# Designing a minibinder for a DUF1508 domain-containing protein

An arginine sits in a loop of the target, a DUF1508 domain-containing protein from a Gammaproteobacteria bacterium. Beside it runs a helix of nonpolar residues and lysines, and a second, polar loop lies nearby. The binder facing this site is a helical protein of 71 residues.

Target sequence: MAVFEMKKDDKGFRFVLKTDSGQVLANSEIYTNKSSAQNGIDSIKKNAVDPEQYEVAQRQDGKYFFSLKAKNHQPVAHSLQYRNEVAVNKGMALMQKVASEAEVIDRS

Starting binder: QQQQQQEEDEGFAEDRRAQRLFWRVYTRYSKKYSRARLNALMRGRLERRFGDDADEYMILWDLFLEEQAAQ

The two are predicted to dock like this:
């Protein structure tokens, strides 16, 4: 079961979406308060099923990542880097399958 | 362009090798092991083969398992 794991540090609240095997699938923005971070999670759950809300980009080092945006184009999640286009597309497909049902674990 | 194409071809070949490994481990152990033990086994094999890239391949493994559950 994939989970959102929320933490607080010196810069604010943030969360990661972890896969069943414990790998980080996506990272959040940094939020000033917990309720904003929770709204970010809710936005991810709403938008993650919609392939049109994802964007794939290539870094200068040649690696790929994806981002998820809300309908108003606000970024709500971004992935770690992948070595090729096939890999980033598979990471994106996994997020589409698991994010909406993921539980929230609050470790802040 | 030629360097980029060669790197992409090598990346696709590595993905096919990973998929063959996923199938081999899944068919042999998926009914014998708990999900946690199956994941630990796969992680060990990916770490030996791919080193620091193993975390990325574990995401591909997670997708593979989701696809099997949907069938």
């Amino acid at each position: 079961m994939a989970v959102f794991e929320m933490k607080k540090d010196d810069k604010g609240f943030r969360f990661v979406l972890k896969t069943d095997s414990g790998q980080v699938l996506a990272n959040s923005e940094i939020y000033t308060n917990k309720s904003s971070a929770q709204n970010g999670i809710d936005s991810i759950k709403k938008n993650a099923v919609d392939p049109e809300q994802y964007e794939v980009a290539q870094r200068q080092d040649g690696k790929y990542f994806f981002s998820l945006k809300a309908k108003n184009h606000q970024p709500v999640a971004h992935s770690l880097q992948y070595r090729n286009e096939v890999a980033v597309n598979k990471g994106m497909a996994l997020m589409q399958k698991v994010a909406s049902e993921a539980e929230v674990i609050d470790r802040s | 362009q030629q360097q980029q194409q060669q790197e992409e071809d090598e990346g696709f070949a590595e993905d096919r090798r990973a998929q063959r490994l996923f199938w081999r481990v899944y068919t042999r152990y998926s009914k014998k092991y708990s999900r946690a033990r199956l994941n630990a086994l796969m992680r060990g094999r990916l770490e030996r083969r791919f080193g620091d890239d193993a975390d990325e391949y574990m995401i591909l493994w997670d997708l593979f398992l989701e696809e099997q559950a949907a069938q």

Every structure and binding outcome here is computed, and none comes from an experiment.

In the starting model, binder helix 3 spans the arginine, target R83, the target helix around K90 and L94, and the target loop around S21. Helices 1 and 2 add contacts at either side. Each variant is compared with the template, the best design so far. Residues belong to the binder unless marked as the target's.

## Helix 3 and its flanks

Problem: How does a variant with D15G and Q19H in helix 1 and D62E in helix 3 fare?

Solution: It is predicted to be severely damaging. In the template, D15 forms a salt bridge with target R83, Q19 grazes target K90, and D62 hydrogen-bonds to target T19 and S21. The variant has no reliably modelled position. Glycine removes a charge and glutamate may overshoot the hydroxyls, but their effects cannot be separated.

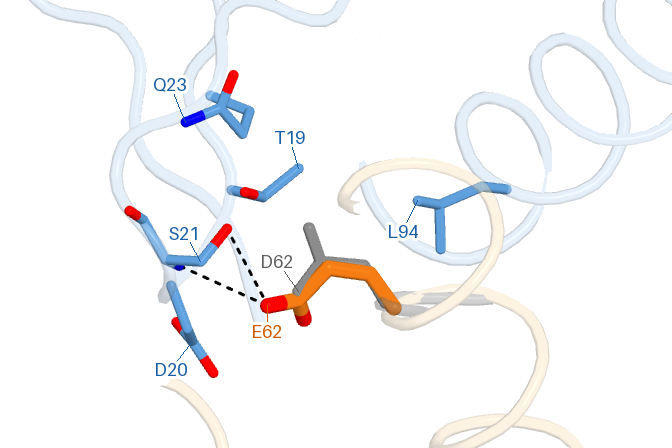
D62E is shown near target T19, D20 and S21, with the old side chain gray, the new one orange and target residues blue. The close-ups each come from a single predicted structure, whose polar contacts are dashed; some don't hold up in repeat predictions, and the text doesn't count them.

Problem: What does the single helix 3 swap L60Y do?

Solution: It is predicted to improve binding. Leucine rests against target K90, while tyrosine reaches target A87 as well, suggesting that the broad ring covers this helix face more fully. L60Y enters the template.

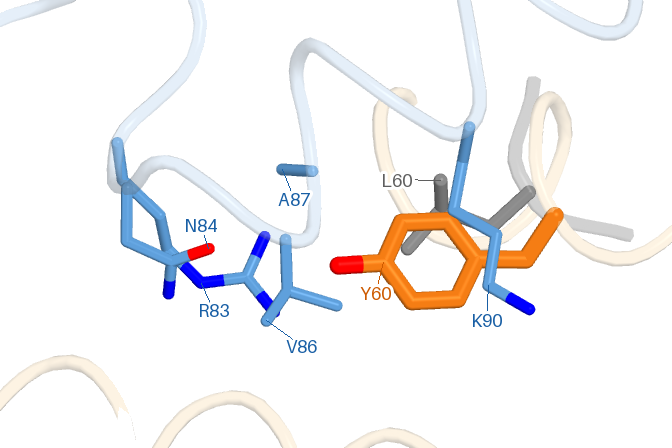
L60Y is shown beside target V86, A87 and K90.

Problem: What follows from G11P, E56K and L63E together?

Solution: Predicted binding is greatly impaired, and no dependable complex emerges. G11 only brushes the target, but E56 pairs with target R83, and L63 nestles among target K90, A93, L94 and K97. Lysine facing arginine, a carboxylate on a largely nonpolar patch and proline in a helix could each contribute.

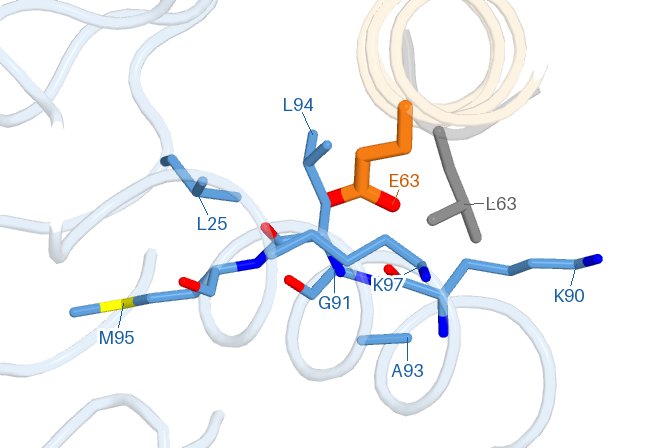
L63E is overlaid on the template's pose near target K90, A93, L94 and K97.

Problem: How do E8Y, M58Q and E66R compare with the template?

Solution: They are predicted to be highly damaging. Y8 trades a like-charge encounter with target E85 for packing. Q58 keeps methionine's contact with target Q23 and adds hydrogen bonds to target S21. R66 gives up target L94 and forms salt bridges with target D20 and E101. Meanwhile, R35 and N39 lose their bonds to target D20, so the attractive new contacts may displace more useful ones.

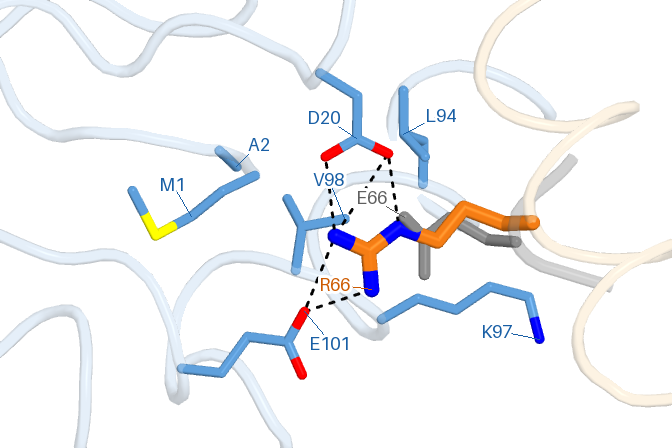
E66R is shown with target D20, L94, V98 and E101.

Problem: What happens with one swap in each helix, Q5L, R43E and Y60M?

Solution: This variant is predicted to impair binding. Position 5 has no lasting contact either way. E43 loses arginine's hydrogen bond to the target S21 backbone, and M60 keeps target K90 but loses target A87. The bridge from D15 to target K90 also disappears. Any of these losses might matter.

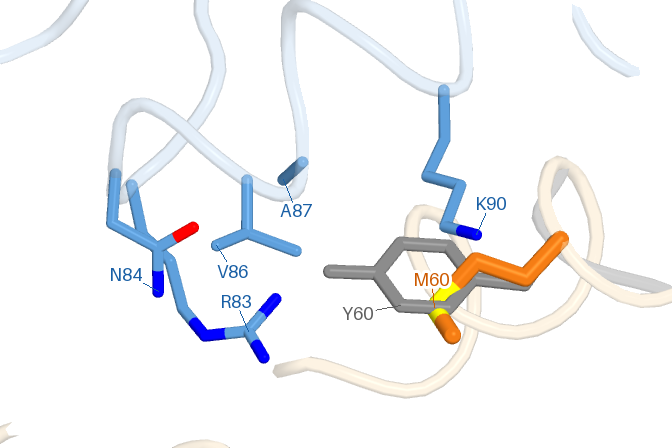
Y60M is shown beside target A87 and K90.

Problem: What is the effect of E14D, M58F and L63F?

Solution: The predicted damage is large, and the binder's placement becomes uncertain. In the template, E14 pairs with target R83, M58 touches target Q23, and L63 fits against the target helix. Aspartate may fall short, or the rigid rings may not fit where more pliable side chains do.

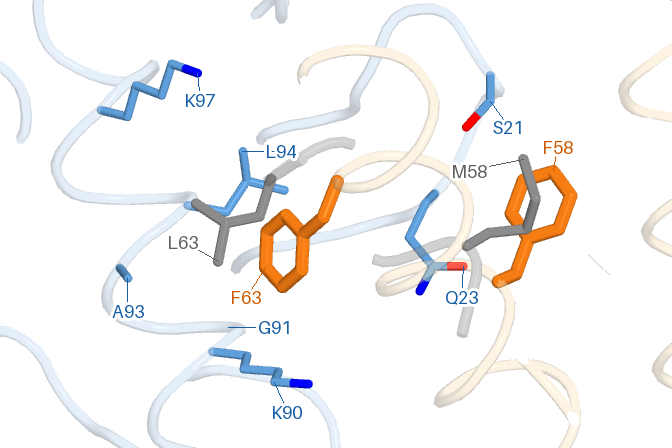
L63F and M58F are shown with target Q23, K90, L94 and K97.

Problem: Where do D15E, I59P and L63H leave the design?

Solution: They are predicted to impair binding severely. The template's D15 bridges to target K90, I59 meets target Q23, and L63 covers the patch around target L94. No trustworthy arrangement is found for the variant. Proline could distort helix 3, and histidine is a polar substitute for leucine.

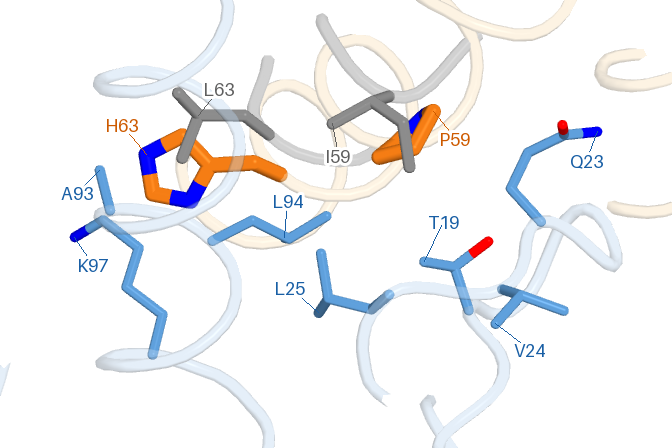
L63H and I59P are overlaid on the template's pose near target Q23, L25 and L94.

## The rim of the interface

Problem: Does E47A in helix 2 make a difference?

Solution: It is predicted to be tolerated, with binding about unchanged. Neither side chain makes sustained contact with the target, which probably explains the result. The template keeps E47.

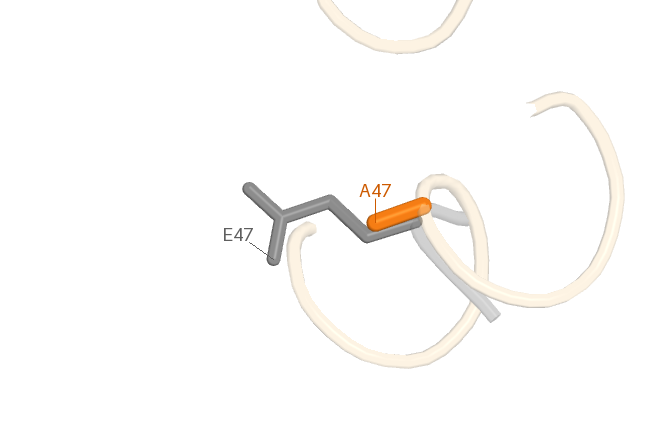
E47A is shown with no target residue close enough to draw.

Problem: How does the combination G11D, D55H and E66V fare?

Solution: It is predicted to be advantageous. Where glycine only skims target N84 and V86, D11 packs against both and hydrogen-bonds to the asparagine. H55 has less contact with target Q23 than aspartate does. V66 keeps target L94 and exchanges target V98 for K97, plausibly suiting their hydrocarbon surfaces. I59 also gains target K90, and Y60 gains target V86. No swap can be credited alone, and all three enter the template.

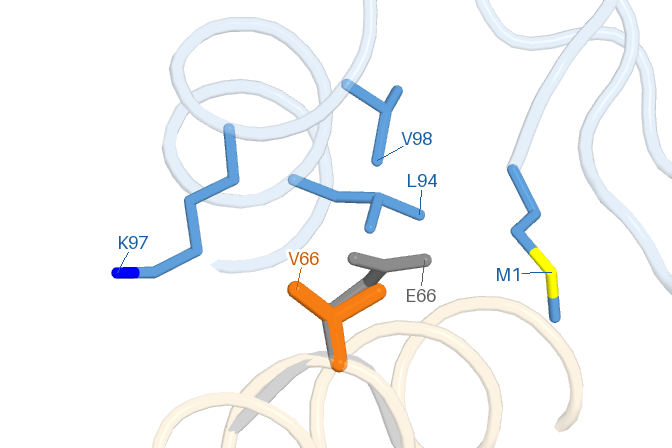
E66V is shown beside target L94, K97 and V98.

## The two target loops

Problem: What do D15I, N39S and D62W do to this template?

Solution: They are predicted to be very damaging, leaving no credible bound model. The original side chains all make polar links: D15 to target K90, N39 to target D20, and D62 to target T19 and S21. Isoleucine cannot form a salt bridge, serine may be too short, and tryptophan may crowd the loop.

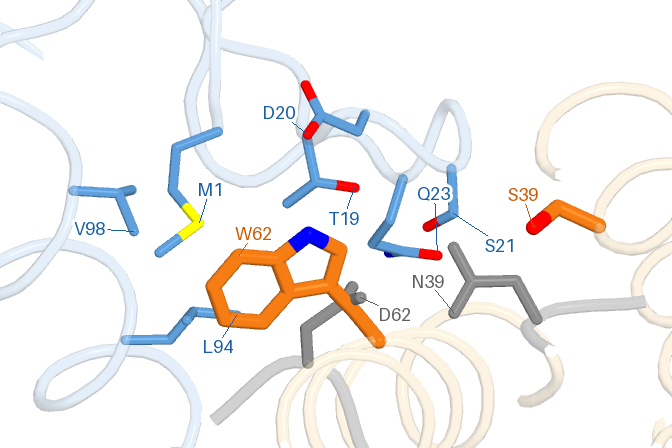
D62W and N39S are shown with target T19, D20 and S21.

Problem: What results from R43E, E56V and M58Q?

Solution: Binding is predicted to be impaired. E43 again loses the bond to the target S21 backbone. V56 merely grazes target A87, giving up glutamate's salt bridge and backbone hydrogen bond with target R83. Q58 touches target S21 in addition to Q23, apparently too little to compensate.

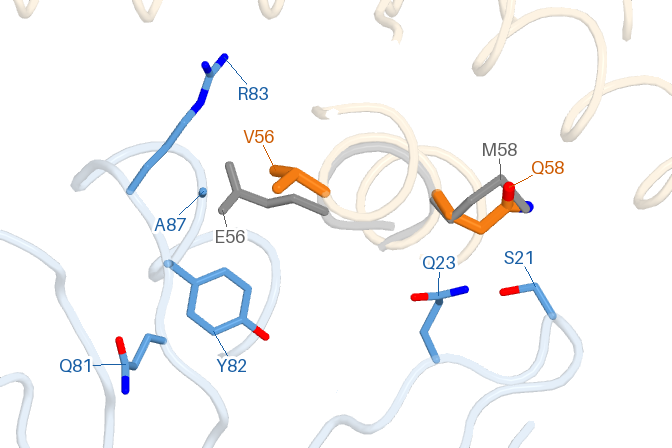
E56V and M58Q are shown with target S21, Q23, R83 and A87.

Problem: How does a variant carrying F12L, E56D and Y57Q compare?

Solution: It is predicted to impair binding greatly. D56 preserves glutamate's polar bonds to target R83 but no longer packs against it. Q57 loses tyrosine's hydrogen bond and most of its contact with that arginine, and D53 loses its salt bridge there. L12 retains little of phenylalanine's contact with target V86. A looser enclosure of the arginine is a plausible cause.

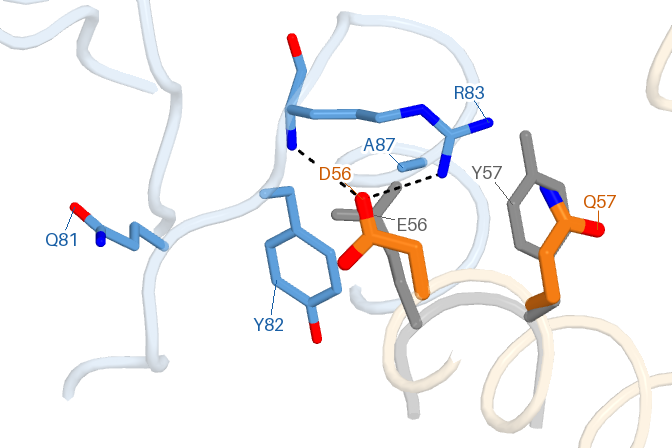
E56D and Y57Q are shown around target Y82, R83 and A87.

Problem: What does Y57D do on its own?

Solution: It is predicted to be severely damaging, and the binder cannot be placed reliably. Tyrosine both hydrogen-bonds to target R83 and lies against it. Although aspartate offers the opposite charge to arginine, the ring's reach and surface seem to count for more.

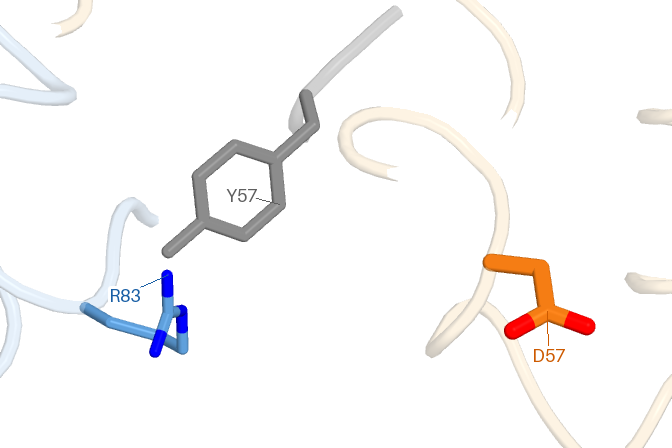
Y57D is overlaid on the template's pose beside target R83.

Problem: What about F12L, D15N and Y57R?

Solution: The set is predicted to be damaging. L12 lets go of target V86, and neutral N15 lacks aspartate's bridge to target K90. R57 replaces tyrosine's contacts with a positive charge near target R83. Lost attraction and added repulsion may both play a part.

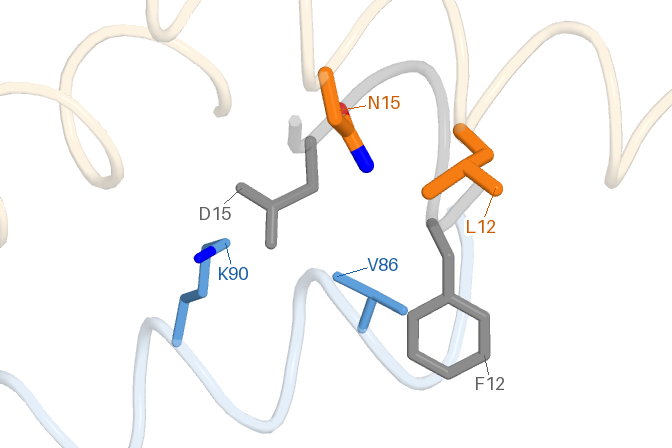
D15N and F12L are shown with target V86 and K90.

Problem: How does the lone swap D62Y fare?

Solution: It is predicted to impair binding. Tyrosine loses aspartate's hydrogen bond to target T19, keeps those to target S21 and adds one to target D20. Elsewhere, I59 and D15 gain contacts while D11 and F12 lose some packing. This mixed exchange does not clearly explain the outcome.

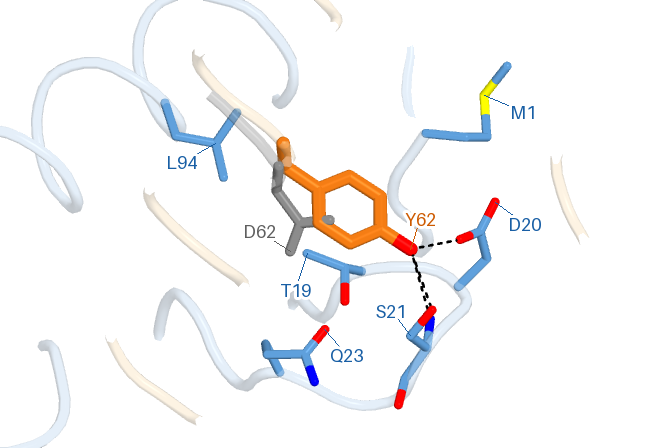
D62Y is shown with target T19, D20, S21 and L94.

## The start of the target helix

Problem: What is the effect of F12E in helix 1?

Solution: The swap is predicted to be tolerated, with little change in binding. Phenylalanine leans on target V86 and glutamate hardly reaches it, suggesting that this contact contributes little. The template keeps F12.

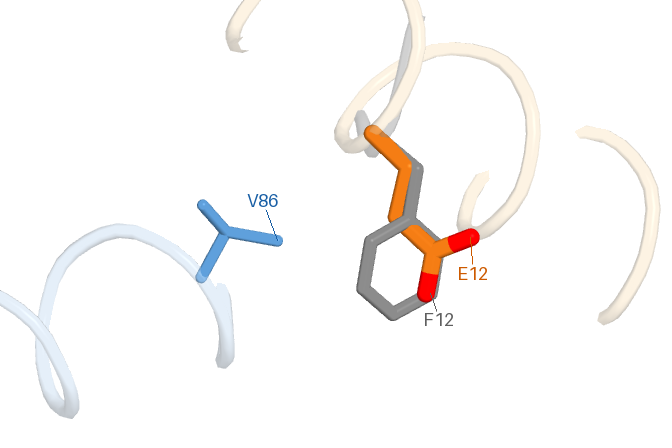
F12E is shown beside target V86.

## The whole interface

The best design carries G11D, D55H, L60Y and E66V. It is predicted to bind far better than the starting design, and its interface is modelled with confidence.

Final binder: QQQQQQEEDEDFAEDRRAQRLFWRVYTRYSKKYSRARLNALMRGRLERRFGDDAHEYMIYWDLFLVEQAAQ

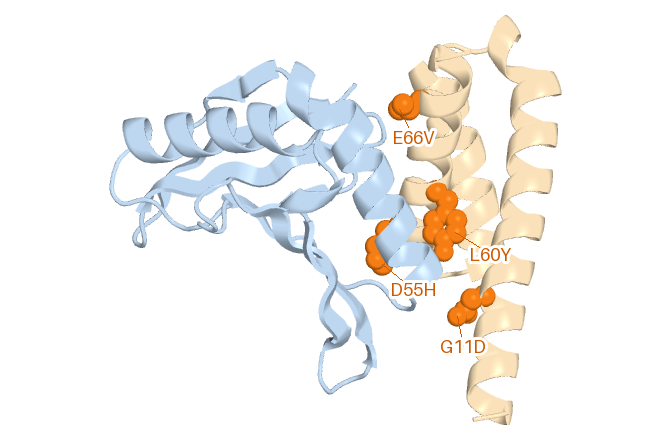
The final complex is shown with the target pale blue, the binder pale orange and side chains that differ from the start as orange spheres.

The predictions favor a binder that surrounds target R83 with acidic D53 and E56 and the ring and hydroxyl of Y57. Along the target helix, they favor tyrosine at 60 alongside aliphatic I59, L63 and V66, with D11 bonding to target N84 and D15 pairing with target K90. Around the target S21 loop, they favor a compact aspartate at 62, supported by R35, N39 and R43. Single swaps back the choices at 57, 60 and 62, while the rest depend on combined swaps or modelled contacts. Positions 12 and 47 appear more permissive.

The models argue against removing the ring at 57 or enlarging 62. More tentatively, they disfavor positive charge near target R83, polar or aromatic residues at 63, proline within the helices, and new contacts that come at the expense of helix 2's bonds to the target loop.